# Side-chain requirements of a minibinder against a cupin domain

The target, a cupin domain-containing protein from Pseudomonadota, presented a chemically mixed site. Aromatic rings lay beside acidic side chains on its strands, and the surrounding loops offered threonines, prolines and backbone polar groups. The problem at such a surface is to cover nonpolar atoms while compensating the polar groups that lose their water.

Target sequence: MSATAPKLAEVFAVLNPDLSVSTVPVTPSIYTDLDTNFDHFKGRVLISEYAFATDWPTWERHPAGDEVVVLLAGRVEMVLRTAEGDASICLDQPGKYVVVPAGTWHTAKTSVPTRMLFVTPGEGTENRTEL

The starting design was a helical minibinder of 85 residues: QFDEKAAAARGRALIEALLMELEAKGDELSVDNVRKVLSKNPGFNRNASAIKALAKKSPELKDKKFSGEAAFENSYKLAKEVRNQ

Computed backbone of the complex, before any changes:
């Protein structure tokens, strides 16, 4: 078995509009690099992994498409603001996931170390403290 | 398990990238300009715990909230500290 395969948390994958995949090392300028080197992320999807242990500070939305969020470890409550109000979806077993529809304001709440895999159409992403 | 050392390094990287963006645009370091940059950063929420991990190394910021507007205010203060290093 090769130890040369990158860890997703260290090297992100970008799905291009033609369905090819580019790999991008996670560096201090990663989001500037994604914007600059991938045509402002037009038509691209970022495959990434993040660890966090506290609530997200803001609401977030991705107008360019649906996002998939997969729990890898820990526990998270995903809060989606829908036309019917806020929906809370608890991811409490590795492999559970949620689909966040395009343009849906969402946030994440947790109090434990949590790792998640994100499949995100990143073009035009916004963060807001209040909706 | 959440790796505090790696998280702090990622937090510093985000703050350094913020400082570089402000400098490149000729924008002063202010809470308003920090909010403007971070509110457009697709990684802000996902790296907020990393910023907090960096802030734990600061006597002034180790106990500060990183939620809502306080997240921008305290990221600004952290950026001032990083710039002065």
């Amino acid at each position: 078995m090769s130890a040369t395969a990158p860890k997703l948390a260290e090297v992100f994958a970008v799905l291009n509009p033609d369905l090819s995949v580019s790999t991008v090392p996670v560096t201090p300028s990663i989001y500037t690099d994604l914007d600059t080197n991938f045509d402002h992320f037009k038509g691209r999807v970022l495959i990434s992994e993040y660890a966090f242990a506290t609530d997200w500070p803001t609401w977030e939305r991705h107008p360019a498409g649906d996002e998939v969020v997969v729990l890898l470890a820990g526990r998270v409550e995903m809060v989606l603001r829908t036309a019917e109000g806020d929906a809370s979806i608890c991811l409490d077993q590795p492999g559970k996931y949620v689909v966040v529809p395009a343009g849906t304001w969402h946030t994440a709440k947790t109090s434990v170390p949590t790792r998640m895999l994100f499949v995100t159409p990143g073009e035009g992403t916004e963060n807001r403290t209040e909706l | 398990q959440f790796d505090e050392k790696a998280a702090a390094a990622r937090g510093r990287a985000l703050i350094e990238a913020l400082l570089m963006e402000l400098e490149a645009k000729g924008d002063e370091l202010s809470v308003d300009n920090v909010r403007k940059v971070l509110s457009k950063n697709p990684g802000f929420n996902r790296n907020a715990s990393a910023i907090k991990a960096l802030a734990k190394k600061s006597p002034e910021l180790k106990d500060k909230k990183f939620s809502g507007e306080a997240a921008f205010e305290n990221s600004y203060k952290l950026a001032k500290e990083v710039r002065n290093q």

All structures and effects on binding described here were computed, and none was measured. Each mutant carried a single swap and was ranked against the baseline, meaning the best design up to that point.

## Helix 3 and the loop leading into it

The swap N45K, in helix 3 of the binder, ranked far worse than the starting design. The asparagine had rested against target W56 and T58, hydrogen bonding to the backbone of T58 and to the side chains of target T58, E60 and N127. With lysine, the complex could not be modelled reliably, so no new contacts could be assigned. A short amide can both donate and accept hydrogen bonds, and the longer lysine side chain, which only donates, probably could not serve the same partners.

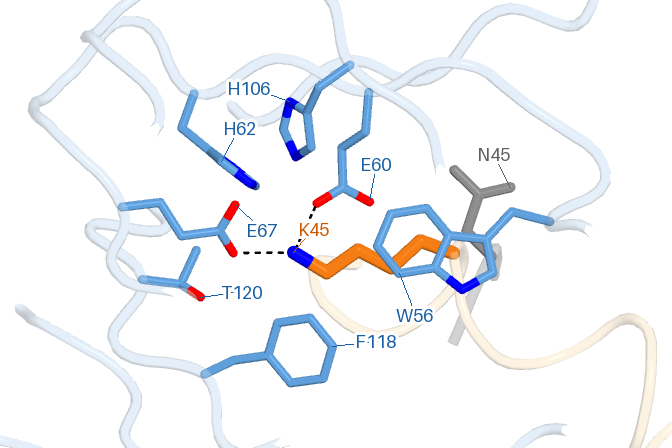
The N45K swap, with the old side chain in gray, the new one in orange and target residues, including W56, E60 and E67, in blue. The close-ups each come from a single predicted structure, whose polar contacts are dashed; some don't hold up in repeat predictions, and the text doesn't count them.

At the adjacent position, R46M ranked worse than the baseline. Binder R46 had lain against target Y50, W56 and F118, formed salt bridges with E60 and E67, and hydrogen bonded to H62 and T120. Methionine preserved the aromatic contacts but none of the polar ones, and backbone hydrogen bonds from binder L38, S39 and N41 to target N127 also disappeared. A flexible nonpolar chain apparently could stand in for the stem of arginine but not for its charged tip.

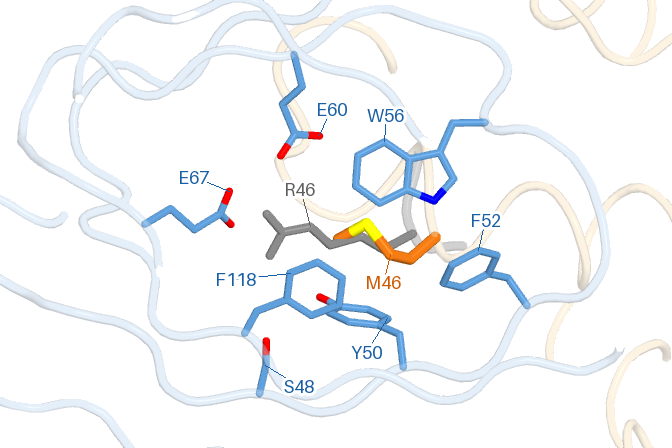
The R46M swap among target Y50, W56, E60, E67 and F118.

The N45Y mutant ranked far worse. As with lysine, the prediction gave no dependable placement of the binder. Tyrosine can donate and accept hydrogen bonds, but its hydroxyl sits at the end of a large, rigid ring. It was probably unable to meet target T58, E60 and N127 at the distances that had suited asparagine.

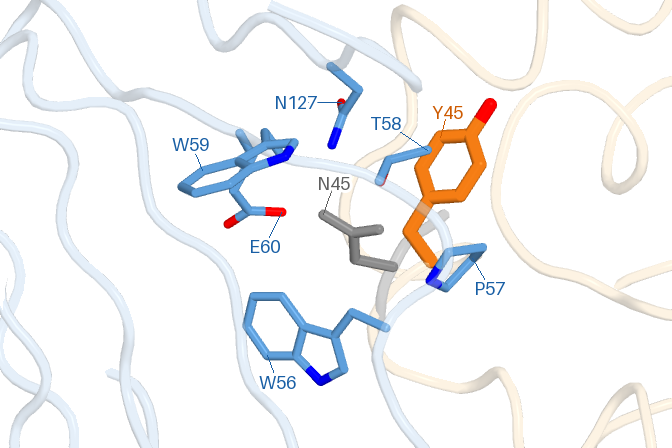
The N45Y swap beside target W56, T58, E60 and N127.

In the loop before helix 3, P42I ranked far better and became the baseline. Proline had touched target Y31 and T125, whereas isoleucine kept Y31 and reached the target strand residues L46 and T120. Helix 1 of the binder also gained contacts: R10 hydrogen bonded to the backbone of target A51, L14 met target Y31, and M20 met target T32. The branched hydrocarbon plausibly filled space that the compact ring had left open, although release of proline's backbone constraint may also have contributed.

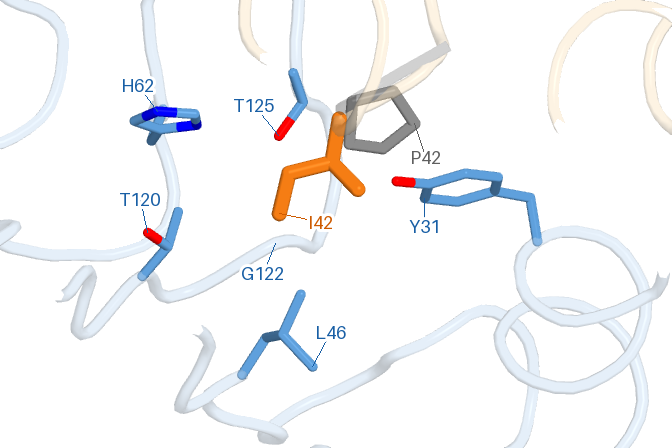
The P42I swap with target Y31, L46, T120 and T125.

R46F, made on this new baseline, ranked far worse. Arginine had joined the target's aromatic Y50, W56 and F118 to its acidic E60 and E67, and the mutant yielded no trustworthy model of the complex for comparison. Phenylalanine removed the charge, as methionine had, but also introduced a broad, rigid ring, which may have been harder to fit among the target's own rings.

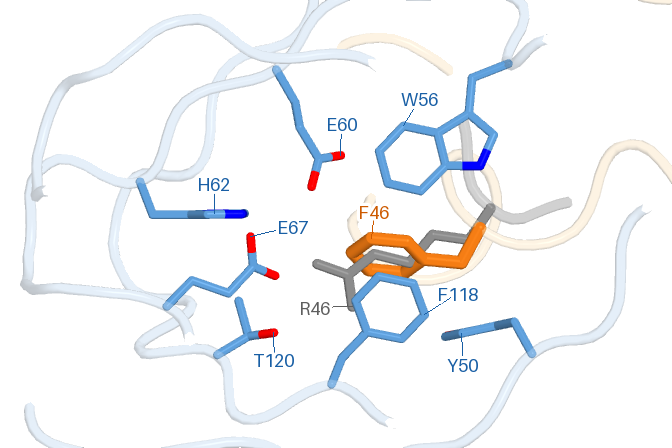
The R46F swap among target Y50, W56, E60, E67 and F118.

## Helix 1 and the connecting loops

The helix 1 swap A17G ranked better and was carried forward with P42I. Alanine had only grazed target Y31 and T32, and glycine made similarly slight contact with target P28. Binder M20 moved from target T32 to S29, while binder S39 lost a backbone hydrogen bond to target N127 and binder R46 lost its packing against target T120. These changes did not clearly explain the gain. Glycine usually destabilizes a helix, but removing the methyl group may have let this one settle differently against the target.

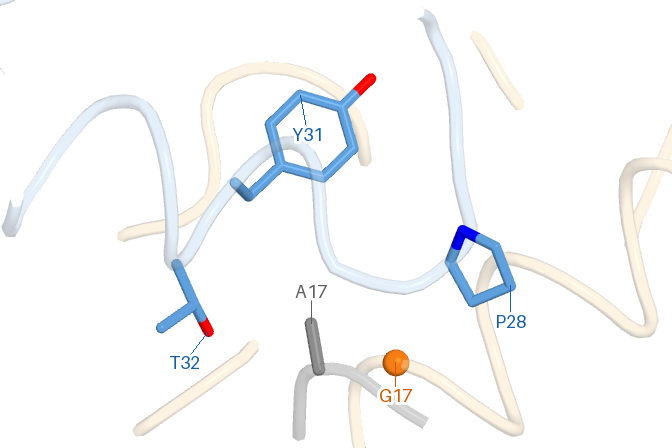
The A17G swap near target P28, Y31 and T32.

D27L, in a binder loop, left the ranking about the same and was not kept. Neither aspartate nor leucine made a persistent contact with the target, which was consistent with the tolerance of so large a change in polarity.

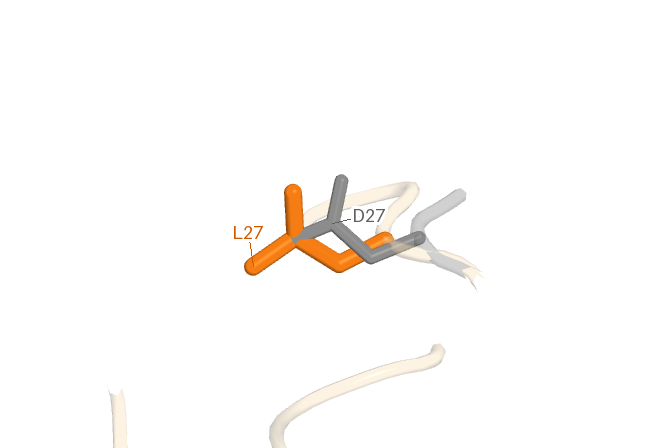
The D27L swap, with no target residue near enough to be drawn.

With G68I, in the loop before helix 4, the design ranked far worse. The glycine backbone had hydrogen bonded to the backbone of target P57, and isoleucine exchanged that bond for packing against P57 and T58. Binder K52 gained contact with target T54, but binder F2 left target F52, and hydrogen bonds from binder N45 to target N127 and from binder S49 to target T54 were lost. The absence of a side chain had probably allowed the backbones to approach closely, so that added bulk disturbed the surrounding interface.

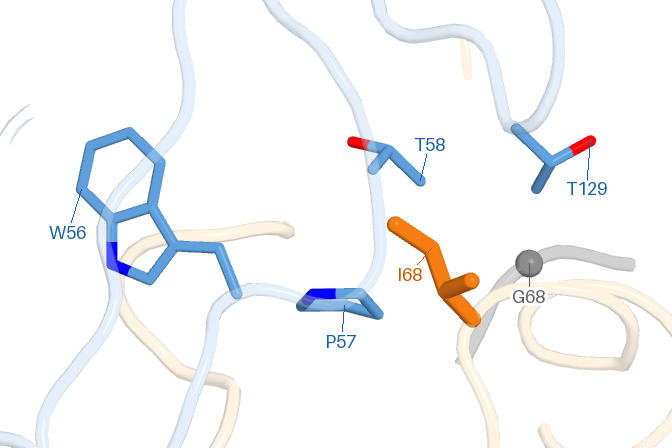
The G68I swap beside target W56, P57, T58 and T129.

## The target-facing side of helix 3

The R46S mutant ranked worse than the baseline. Serine touched only target Y50, giving up W56 and F118, the salt bridges to E60 and E67, and the hydrogen bond to T120. Elsewhere, binder S39 gained contacts with target N127 as binder L38 lost its bond there, binder F72 reached target T58, and binder I42 left target T125. Together, the serine, methionine and phenylalanine mutants suggested that this pocket favored a long, flexible side chain ending in a positive charge.

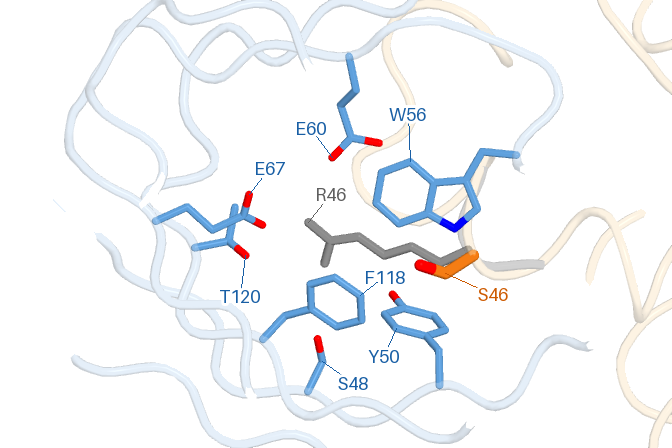
The R46S swap with target Y50, W56, E60, E67, F118 and T120.

One helical turn along, S49V ranked far worse. Serine had lain against target F52 while hydrogen bonding to the backbones of target A53 and T54 and to the T54 side chain. Valine retained only the F52 contact, and binder F2 lost its hold on target F52 and A53. New contacts elsewhere, including a hydrogen bond from binder N47 to target Y50, did not compensate. The likely cost was that a branched hydrocarbon now faced polar loop atoms that a hydroxyl had satisfied.

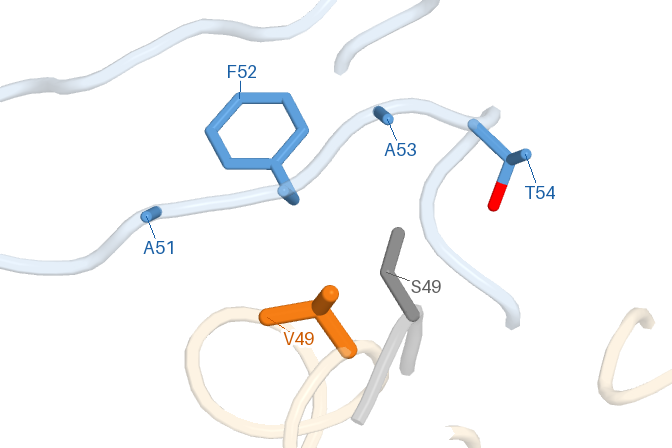
The S49V swap against target A51, F52, A53 and T54.

## Contacts around target Y31 and W56

L14F, in helix 1, ranked better and joined P42I and A17G in the baseline. Both leucine and phenylalanine leaned on target Y31, and no other contact changed, so the contact pattern alone did not account for the difference. A reasonable inference was that the flat phenyl ring offered the tyrosine a broader or better matched surface.

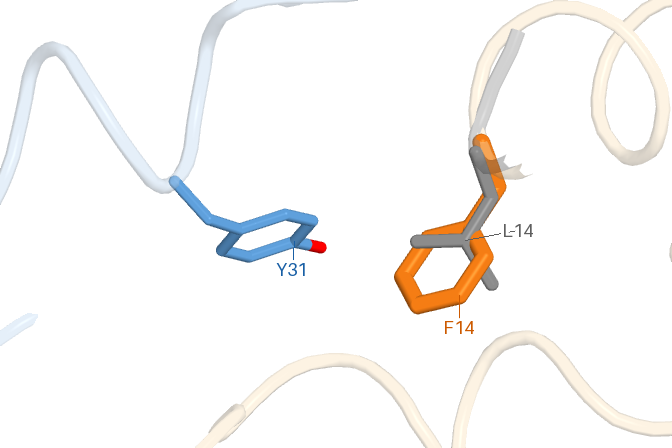
The L14F swap next to target Y31.

In helix 3, N45L ranked far worse than the updated baseline. Leucine, close to asparagine in shape, touched target W56, P57, T58, W59, E60 and N127, but it could not form the hydrogen bonds to T58, E60 and N127. Among other shifts, binder N41 lost its backbone bond to target N127 and binder F44 left target T58, while binder R46 gained a hydrogen bond to target H62. Since charged, aromatic and aliphatic replacements all ranked far worse, the position appeared to depend on both the size and the polarity of the amide.

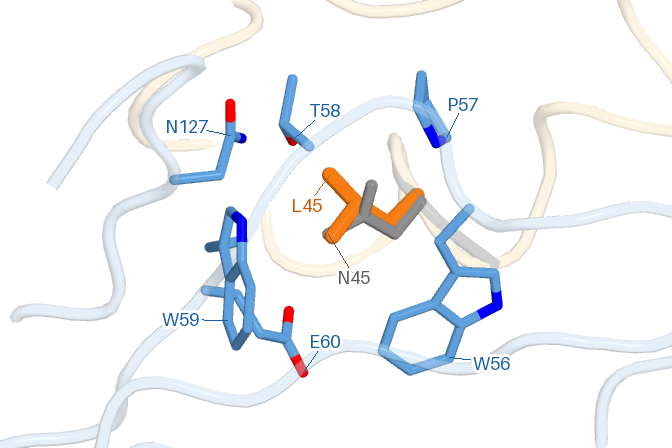
The N45L swap among target W56, P57, T58, W59, E60 and N127.

## Along helix 1 and the start of helix 3

E4D ranked about level with the baseline and was not adopted. The swap shortened an acidic side chain early in helix 1 while preserving its charge, and neither residue held a steady contact with the target. Binder M20 gained a contact with target P28, without evident benefit.

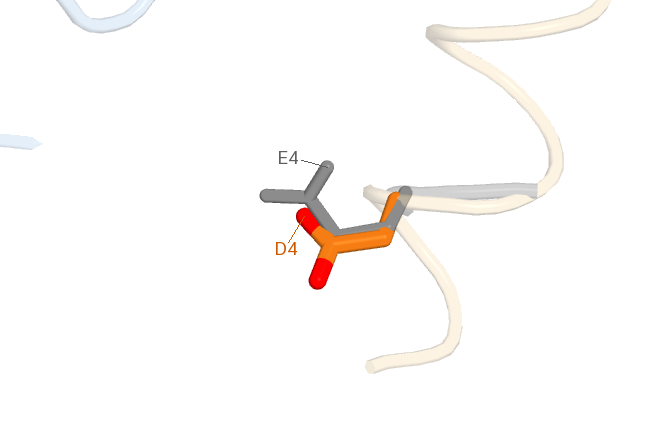
The E4D swap, with no target residue within drawing distance.

Farther along the same helix, E21S also made no appreciable difference, and the baseline stood. Glutamate and serine each only brushed target T32, and binder M20 again picked up target P28. Neither the charge nor the length of the glutamate seemed important at this edge of the site.

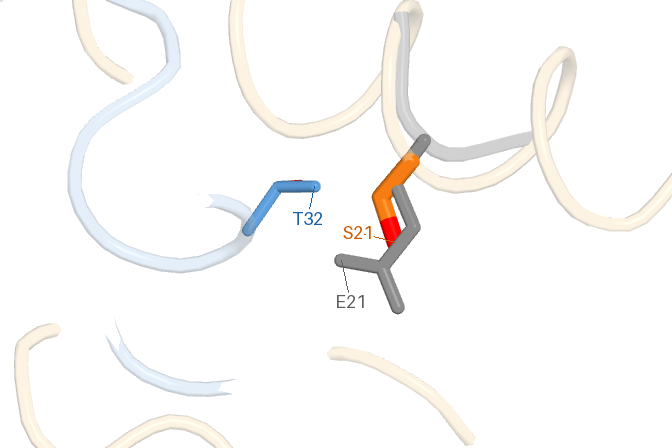
The E21S swap near target T32.

The F14Y mutant ranked about the same as the baseline, so phenylalanine was retained. Tyrosine lay against target Y31 just as phenylalanine had, and its hydroxyl added no hydrogen bond to the target. This supported the view that the aromatic ring was the useful feature at binder position 14.

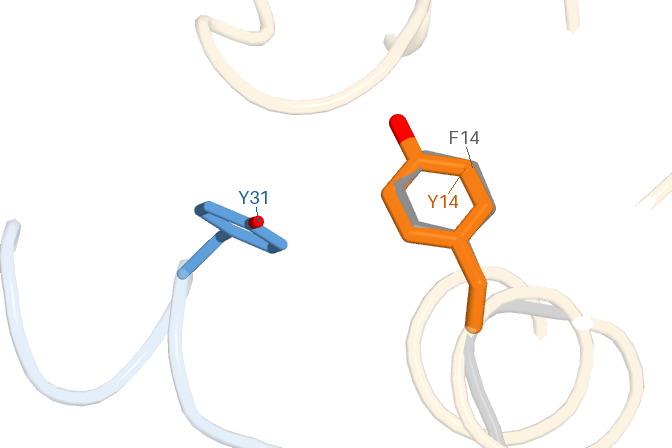
The F14Y swap next to target Y31.

At the start of helix 3, G43I left the ranking essentially unchanged and was not carried forward. Glycine had made only marginal contact with target Y31 and Y50, whereas isoleucine packed against Y50. Binder M20 reached target P28, and binder E21 touched target Y31 and hydrogen bonded to T32. However, binder F14 and I42 both lost target Y31, and binder N45 lost its bond to target N127. The gains and losses may have cancelled.

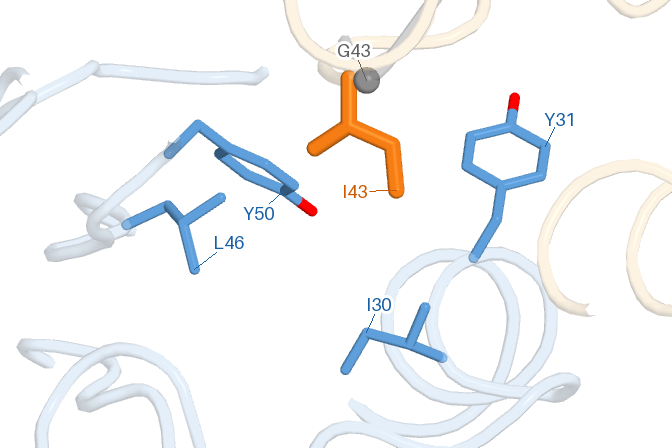
The G43I swap with target I30, Y31, L46 and Y50.

## The interface as a whole

The best design of the series combined A17G, L14F and P42I. It ranked far better than the starting design, and its interface was predicted with confidence.

Final sequence: QFDEKAAAARGRAFIEGLLMELEAKGDELSVDNVRKVLSKNIGFNRNASAIKALAKKSPELKDKKFSGEAAFENSYKLAKEVRNQ

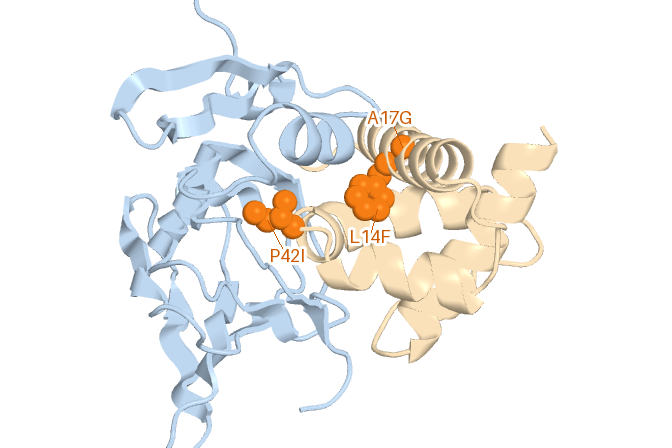
The whole final complex, with the target in pale blue, the binder in pale orange and the side chains that differ from the start as orange spheres.

The predictions favored a binder anchored by polar side chains on helix 3. These were a compact amide at position 45 for target T58, E60 and N127, an arginine at 46 running past the target's aromatic rings to E60 and E67, and a small hydroxyl at 49 for target A53 and T54. Backbone hydrogen bonds flanked this core, from binder G68 to target P57 and from binder L38, S39 and N41 to target N127.

Around target Y31, the predictions favored nonpolar packing, with isoleucine at binder position 42, an aromatic ring at 14, and glycine over alanine at 17. Binder positions 4, 21, 27 and 43 tolerated the swaps tried without benefit. The changes to avoid, for predicted affinity, were replacing the hydrogen-bonding side chains at 45 and 49, removing the charge at 46, especially in exchange for a rigid ring, and adding bulk at 68. Wider nonpolar contact did not make up for lost hydrogen bonds in this part of the modelled interface.